Editing a minibinder against a Micavibrio aeruginosavorus glyoxalase-family protein

Target sequence: MGSFYPILVSEKLIDTVNFYEDFFGFVPAIEKDGYVMLKGHDNPDLKIAIFDAKHECVSERVPPVQGLIISLEVADAKAAYDRLYMEGLELYKEYGHDIHGKPHFVVYDPNRVLVNVHEKTLVPDCLPF

Starting binder, 63 residues: GFSPEERALIREAIDIARSVLGLDEDEDEDEFPPGVTVVNFTEDRAALVTATPNGVWIAEDDQ

The predicted pose of the binder on its target:
Amino acid sequence: MGSFYPILVSEKLIDTVNFYEDFFGFVPAIEKDGYVMLKGHDNPDLKIAIFDAKHECVSERVPPVQGLIISLEVADAKAAYDRLYMEGLELYKEYGHDIHGKPHFVVYDPNRVLVNVHEKTLVPDCLPF
Amino acid sequence: GFSPEERALIREAIDIARSVLGLDEDEDEDEFPPGVTVVNFTEDRAALVTATPNGVWIAEDDQ
């Protein structure tokens, strides 16, 4: 096996694929009727699977996704924020700093999943100057 | 109980959820928020932390 990934059941399969592909560097790894597996372009261990809500394997009893936060590291959170803001994406939380004082913002994906976009934790510089 | 590594993953997920949801009130800061699932994608790993009625569950993609 070797990997874990969220599975999203979405009424907006194509919009969801485009969102993660266009803004967060995911690419389709598997495409089937009503199903897409995305992987990180630069890190194929990062995976998101998306089923069309009307896929024959998806029961109507599957509840809508709730309470999900996907957290993504980026090299430059301000640059990412400025780009997404100019593209007109709906923000849950505007650019600011998280509880550790690091830059982050939160955007909705097309399914209203919260996507936290933050800079990676840098190892503190222990060298005195 | 959880291993030291698992506790660190839970702590990180709690911090993400608090930052995202603005949970800065008098709730237990060390408790994972009920009804929340955090999928934490970092440079070299993916981790999932979720709360269910039966407890907190962790899955991690080994590198």
């Amino acid at each position: 096996m070797g990997s874990f990934y969220p599975i999203l059941v979405s009424e907006k399969l194509i919009d969801t694929v485009n969102f993660y592909e266009d803004f967060f560097g995911f690419v389709p790894a598997i495409e089937k009727d009503g199903y897409v597996m995305l992987k990180g372009h630069d890190n194929p261990d990062l995976k998101i699977a998306i089923f069309d809500a009307k896929h024959e394997c998806v029961s109507e009893r599957v509840p809508p996704v709730q309470g999900l936060i996907i957290s993504l590291e980026v090299a430059d959170a301000k640059a990412a924020y400025d780009r997404l803001y100019m593209e007109g994406l709906e923000l849950y939380k505007e650019y600011g700093h998280d509880i550790h004082g690091k830059p982050h913002f939160v955007v909705y994906d097309p399914n209203r999943v919260l996507v936290n976009v933050h800079e990676k934790t840098l190892v503190p510089d222990c060298l005195p100057f | 109980g959880f291993s030291p590594e698992e506790r660190a993953l839970i702590r990180e997920a709690i911090d993400i959820a608090r930052s995202v949801l603005g949970l800065d009130e008098d709730e237990d800061e060390d408790e994972f928020p009920p009804g929340v699932t955090v999928v934490n994608f970092t440079e070299d790993r993916a981790a999932l932390v979720t709360a269910t009625p039966n407890g907190v569950w962790i899955a991690e993609d080994d590198q």

The target was a glyoxalase/fosfomycin resistance/dioxygenase domain-containing protein. The binder's first strand (Thr37 to Thr42) paired with the target's Gly67 to Ser71 stretch, and its helix lay against target Ile69, Val106, Leu114 and the Ile99/His100 loop. Its tail passed target Phe4. Every structure and binding outcome here was computed, not measured.

1. V38Y and E43M. The binder's predicted hold on the target was far weaker than the starting design's. No reliable complex emerged. Binder Val38 had rested on target Ile69, and Glu43 had formed a salt bridge with target Lys120. Tyrosine may have crowded the paired strands, but the edits could not be separated.

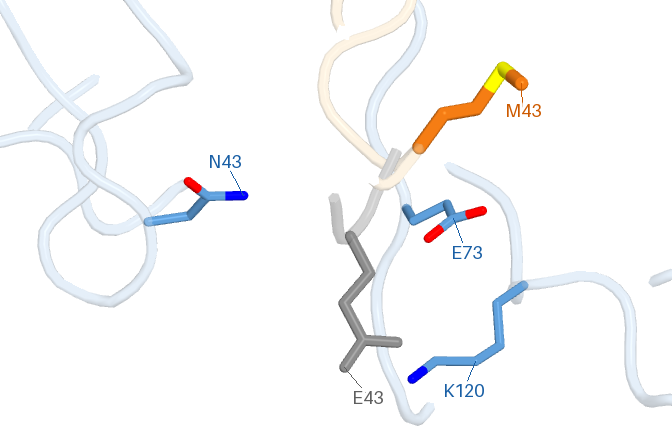
E43M near target Asn43, Glu73 and Lys120, overlaid on the earlier pose, with the old side chain gray, the new one orange and target residues blue. These views use one predicted model apiece and draw its polar contacts as dashes; the discussion ignores those that don't recur across predictions.

2. V20I and E43L. These edits severely compromised predicted affinity. The binder's placement became uncertain. Its Val20 had nestled among target Ile69, Val106, Leu114 and Asn116, where an extra carbon may not fit, although leucine at the polar position 43 could also be responsible.

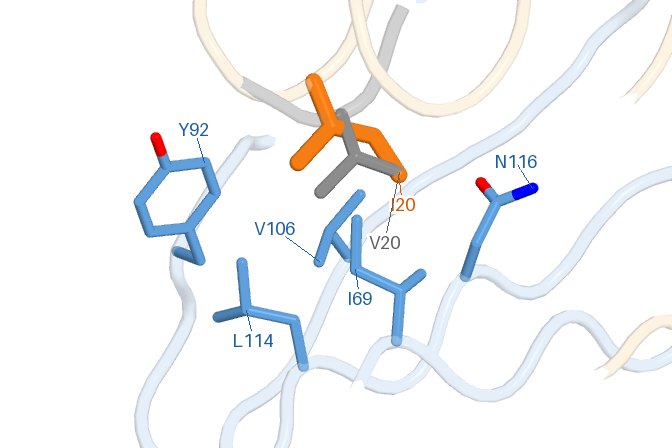
V20I among target Ile69, Tyr92, Val106, Leu114 and Asn116.

3. V39I and F41W. With these installed, the binder was predicted to be about equivalent. Ile39 traded target Ile70 for Leu68. Trp41 kept phenylalanine's contacts with target Pro6, Leu46, Ile48, Ile70 and Leu72 and added Phe26 and Lys47. The pocket apparently accepted a larger ring without net gain, and the starting design remained the current lead.

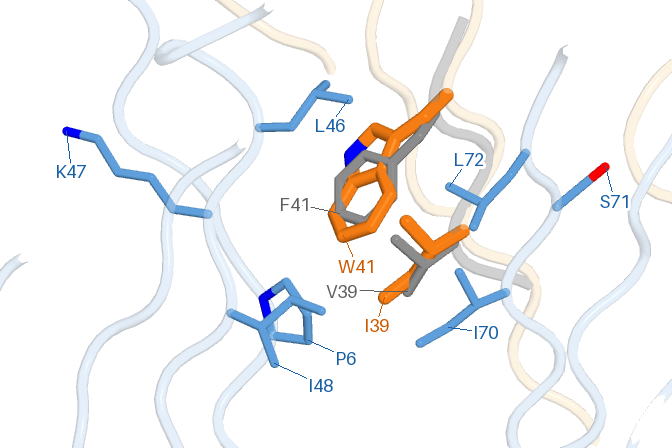
F41W and V39I beside target Pro6, Leu46, Ile48, Ile70 and Leu72.

4. V38E and R45M. Predicted affinity fell steeply. No dependable pose was found. Binder Arg45 had only grazed target Leu46, so the likelier cause was replacing Val38 with a charge against hydrophobic target Ile69.

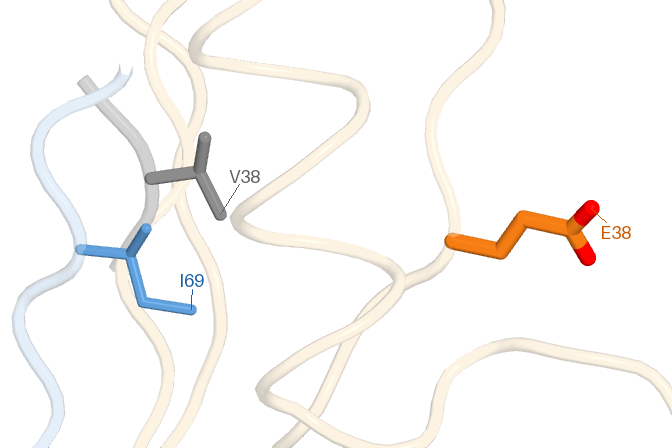
V38E by target Ile69, overlaid on the earlier pose.

5. E60R and D61S. For predicted binding, the pair was strongly beneficial, and this variant became the current lead. Arg60 skimmed target Gly2 and Phe4, much as glutamate had skimmed Phe4. Asp61 had packed on target Ser3 and Phe4, whereas Ser61 only brushed Phe4 and Asp45. These light contacts did not explain the gain, but removing two negative charges near target Asp45 may have eased repulsion.

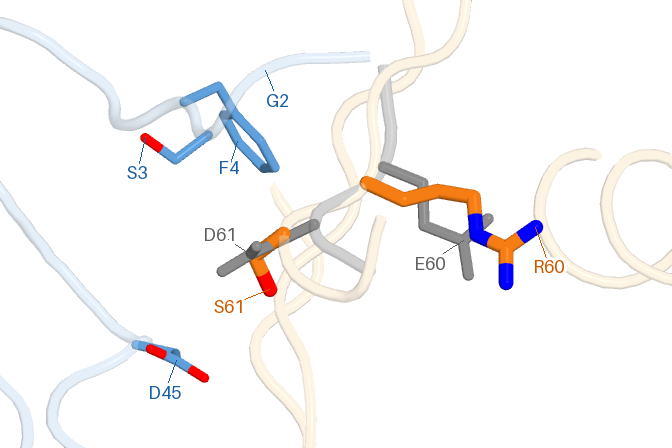
D61S and E60R near target Gly2, Ser3, Phe4 and Asp45.

6. L21M and G35S. The modelled hold was much weaker than the current lead's. Binder Leu21 had packed on target Ile69, but methionine only grazed it and Tyr92, suggesting a poorer fit. Ser35 also gave up glycine's flexibility in the loop beside target Gly67.

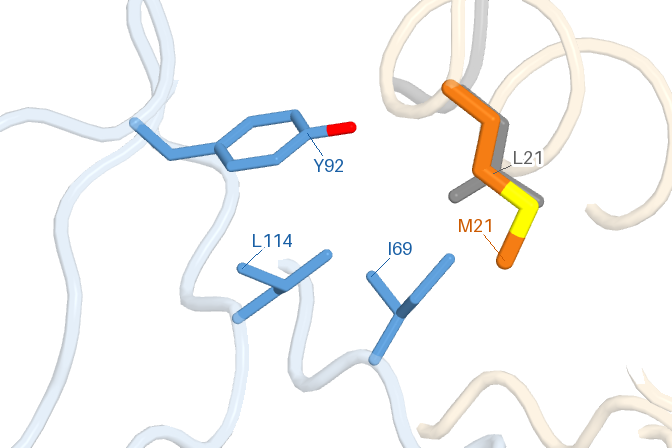
L21M near target Ile69, Tyr92 and Leu114.

7. A17E and T37S. The edits compromised predicted affinity. Ser37 kept the backbone hydrogen bonds to target Gly67 and Ile69 but lost threonine's packing on Leu68, presumably for lack of the methyl group. Glu17, like alanine, just reached target Ile69, bringing a charge to a nonpolar surface.

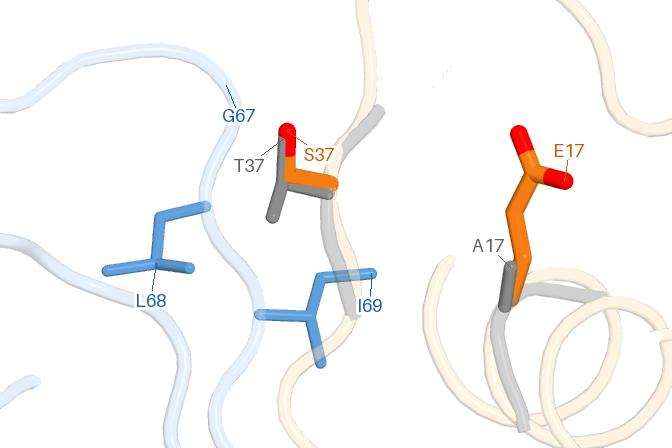
T37S and A17E beside target Gly67, Leu68 and Ile69.

8. I16R and V36Q. With these installed, the binder was expected to be far inferior. It could not be placed with confidence. Its Ile16 had rested on target Ser71, and Val36 had lightly touched Gly67 and Ile69. Long polar replacements may have disturbed the interface or the binder's own core.

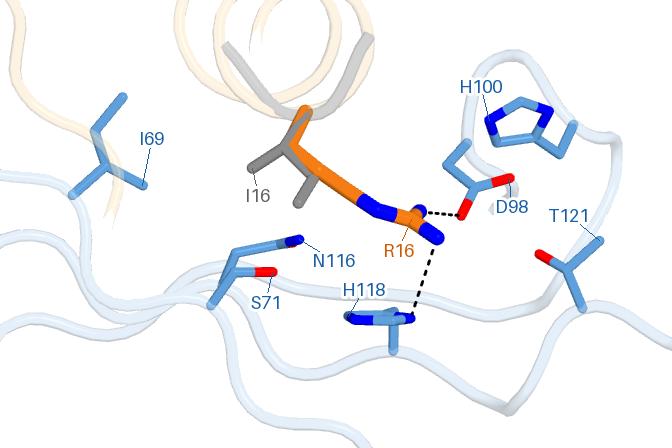
I16R near target Ile69, Ser71, Asp98, His100 and Asn116.

9. D15V and E43N. Predicted affinity went down. Val15 still lay on target Ile99 and His100 but could not make aspartate's hydrogen bond to His100. Asn43 retained its backbone hydrogen bonds to target Asn43 and Glu73 while losing the Lys120 salt bridge. Either loss could have mattered.

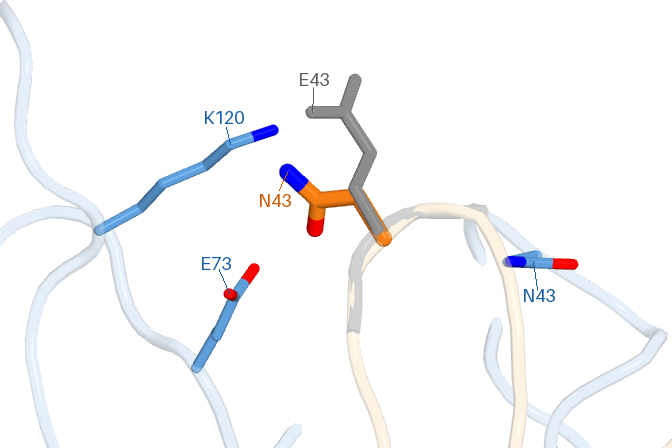
E43N near target Asn43, Glu73 and Lys120.

10. A46V and R60W. For computed binding, the pair was roughly neutral, leaving the current lead in place. Val46 added target Leu46 to alanine's contact with Phe4, while Trp60 made no lasting target contact. Arginine itself therefore seemed dispensable at binder position 60, unless the two effects cancelled.

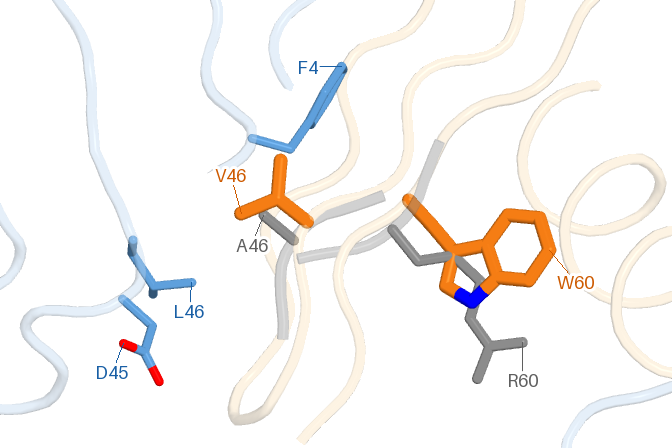
A46V and R60W with target Phe4, Asp45 and Leu46.

11. F41Y and Q63M. The predicted hold was essentially unchanged, and neither edit was kept. Tyr41 stayed in the hydrophobic pocket and hydrogen-bonded to the backbone of target Lys47, perhaps offsetting lost packing on Pro6 and Phe26. The binder's last residue merely shifted a glancing contact from target Met1 to Asp45.

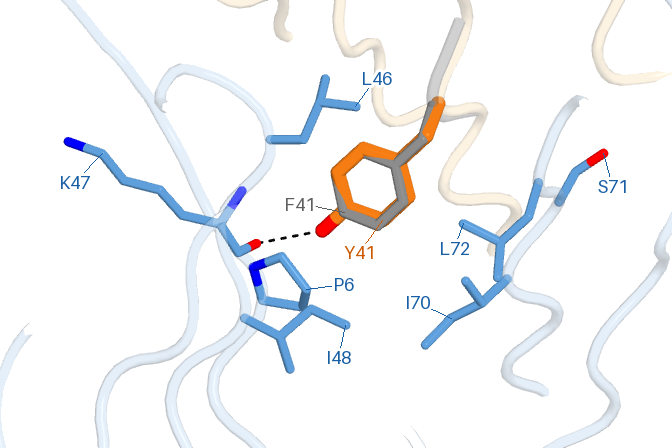
F41Y among target Pro6, Leu46, Lys47, Ile48, Ile70 and Leu72.

12. L21M and A47D. These edits sharply compromised modelled affinity. Met21 lost leucine's contact with target Ile69 and only brushed Tyr92. Asp47, like alanine, grazed target Phe4, but aspartate suits strands poorly. A second large drop with L21M cast suspicion on methionine without isolating it.

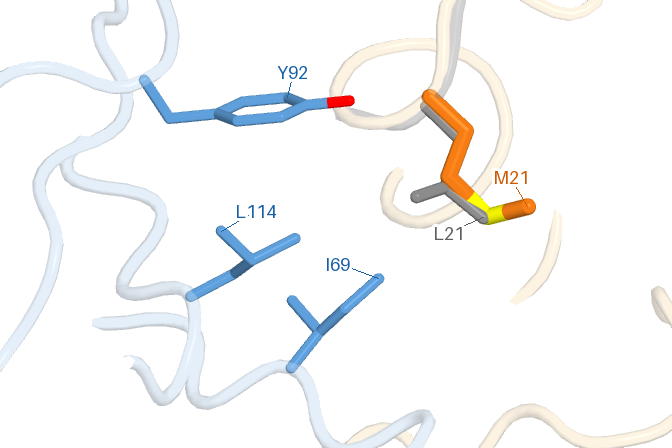
L21M beside target Ile69, Tyr92 and Leu114.

13. D15M and A46N. With both installed, the binder was predicted to be much inferior. Met15 kept the packing on target Ile99 and His100 but, like valine, lacked the hydrogen bond. Asn46 lost alanine's contact with target Phe4, and binder Ser19 and Thr42 lost packing on target Asp98 and Glu73, suggesting a wider shift.

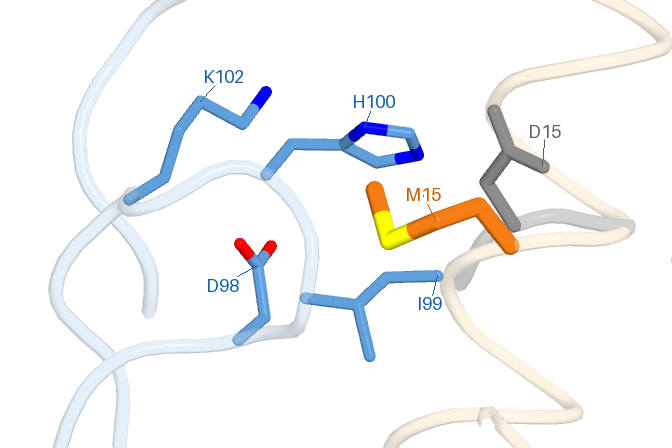
D15M near target Asp98, Ile99, His100 and Lys102.

14. E43A and W57L. Predicted affinity stayed about the same, so the current lead stood. Ala43 preserved the backbone hydrogen bonds to target Asn43 and Glu73, and neither residue at binder position 57 steadily touched the target. The lost Lys120 salt bridge thus seemed to matter little, shifting suspicion in variant 9 toward D15V.

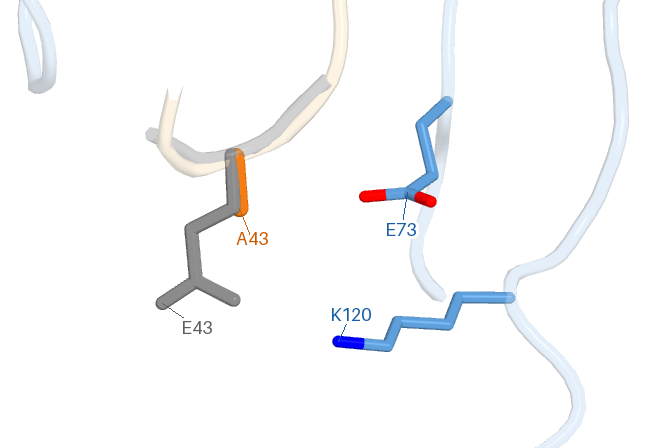
E43A near target Glu73 and Lys120.

15. V39T and T42Y. For predicted binding, the pair was highly detrimental. No credible complex formed. Binder Val39 had packed on target Pro6 in the middle of the strand pairing, where a hydroxyl could be costly to bury. Tyrosine may also have been too bulky where Thr42 had met target Glu73.

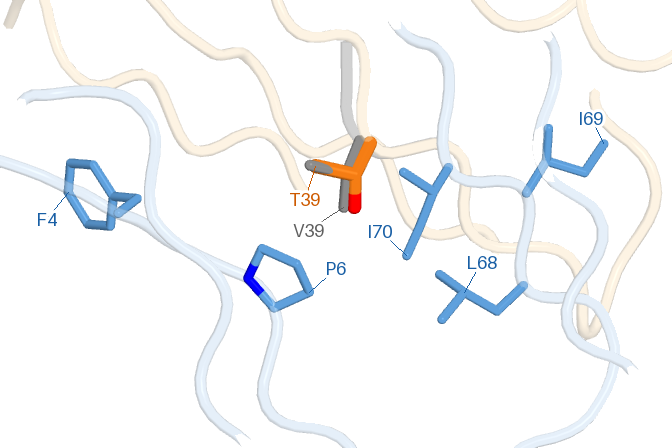
V39T among target Phe4, Pro6, Leu68, Ile69 and Ile70.

16. R60Q and S61P. The binder's computed hold was weaker. Gln60, like arginine, grazed target Phe4. Pro61 packed more closely than serine on target Phe4 and Asp45, but binder Ala59 lost its packing on Phe4. The rigid proline may have displaced the end of the preceding strand.

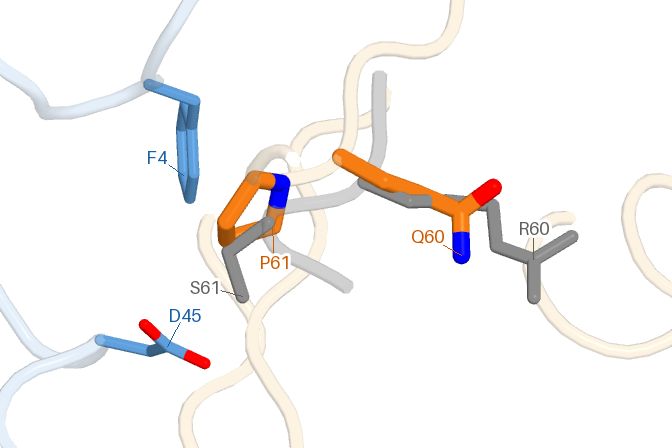
S61P and R60Q beside target Phe4 and Asp45.

17. L21D and A59S. The edits greatly compromised predicted affinity. The pose became unreliable. Both made a nonpolar contact polar, Leu21 on target Ile69 and Ala59 on target Phe4, and burying aspartate was probably the greater cost.

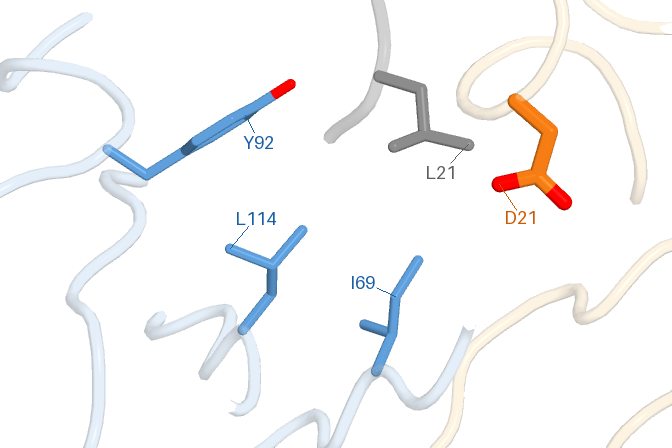
L21D near target Ile69, Tyr92 and Leu114, overlaid on the earlier pose.

18. L21F and A47L. With these installed, the modelled binder was inferior. Phe21 kept leucine's contact with target Ile69 and added Leu114, while Leu47, like alanine, only skimmed Phe4. The contacts did not explain the decline, though the larger side chains may have strained the binder.

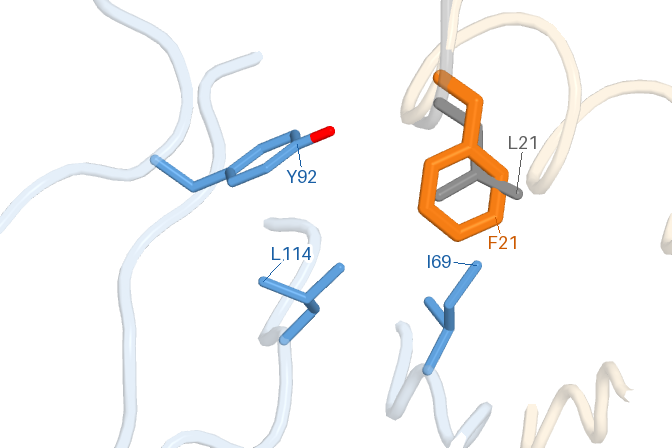
L21F against target Ile69, Tyr92 and Leu114.

19. L9I and W57H. Predicted affinity went up, and this variant became the current lead. Neither position had a steady target contact before or after, so any benefit was presumably indirect, perhaps through the binder's own fold.

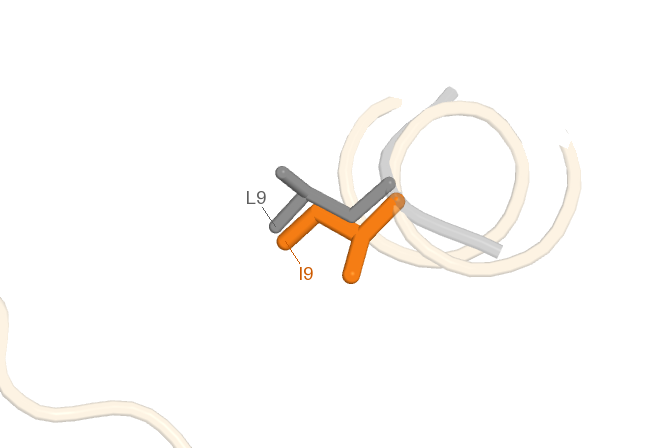
L9I, with no target residue near enough to be drawn.

The best design overall was variant 19, carrying L9I, W57H, E60R and D61S. It had a confidently modelled interface and was predicted to bind far better than the starting design.

Final binder: GFSPEERAIIREAIDIARSVLGLDEDEDEDEFPPGVTVVNFTEDRAALVTATPNGVHIARSDQ

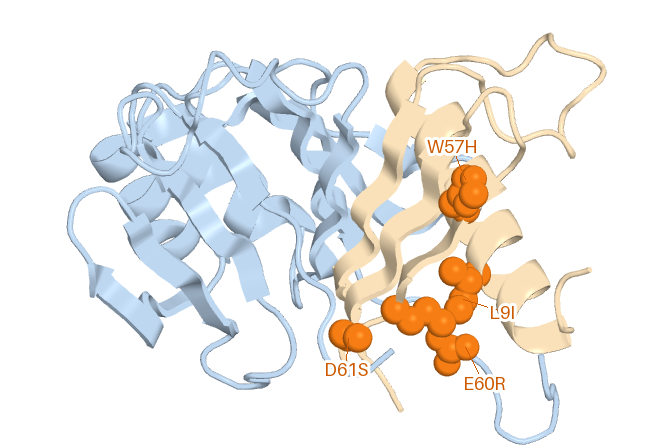
The final complex, with the target pale blue, the binder pale orange and side chains changed from the start as orange spheres.

Edits always came in pairs, so preferences at single positions remained inferences. The predictions favored a binder strand paired with target Gly67 to Ser71, with the β-branched Thr37, Val38 and Val39, and an aromatic residue at 41 in the pocket of target Leu46, Ile48, Ile70 and Leu72. Phenylalanine, tyrosine and tryptophan all appeared acceptable there.

On the binder's helix, they favored Ile16 against target Ser71, compact aliphatic Val20 and Leu21 over Ile69, and hydrogen bonds from Asp15 and Ser19 to target His100, Ile99 and Lys93. Target Phe4 was best served by nonpolar binder residues at 46, 48 and 59, followed by a tail without acids at 60 and 61. Binder position 43 appeared not to need its charge.

The predictions argued against charge or added bulk facing target Ile69, polar replacements on the Phe4 patch, loss of the hydrogen bond to His100, and proline at binder position 61. Extra contacts alone did not reliably improve predicted binding.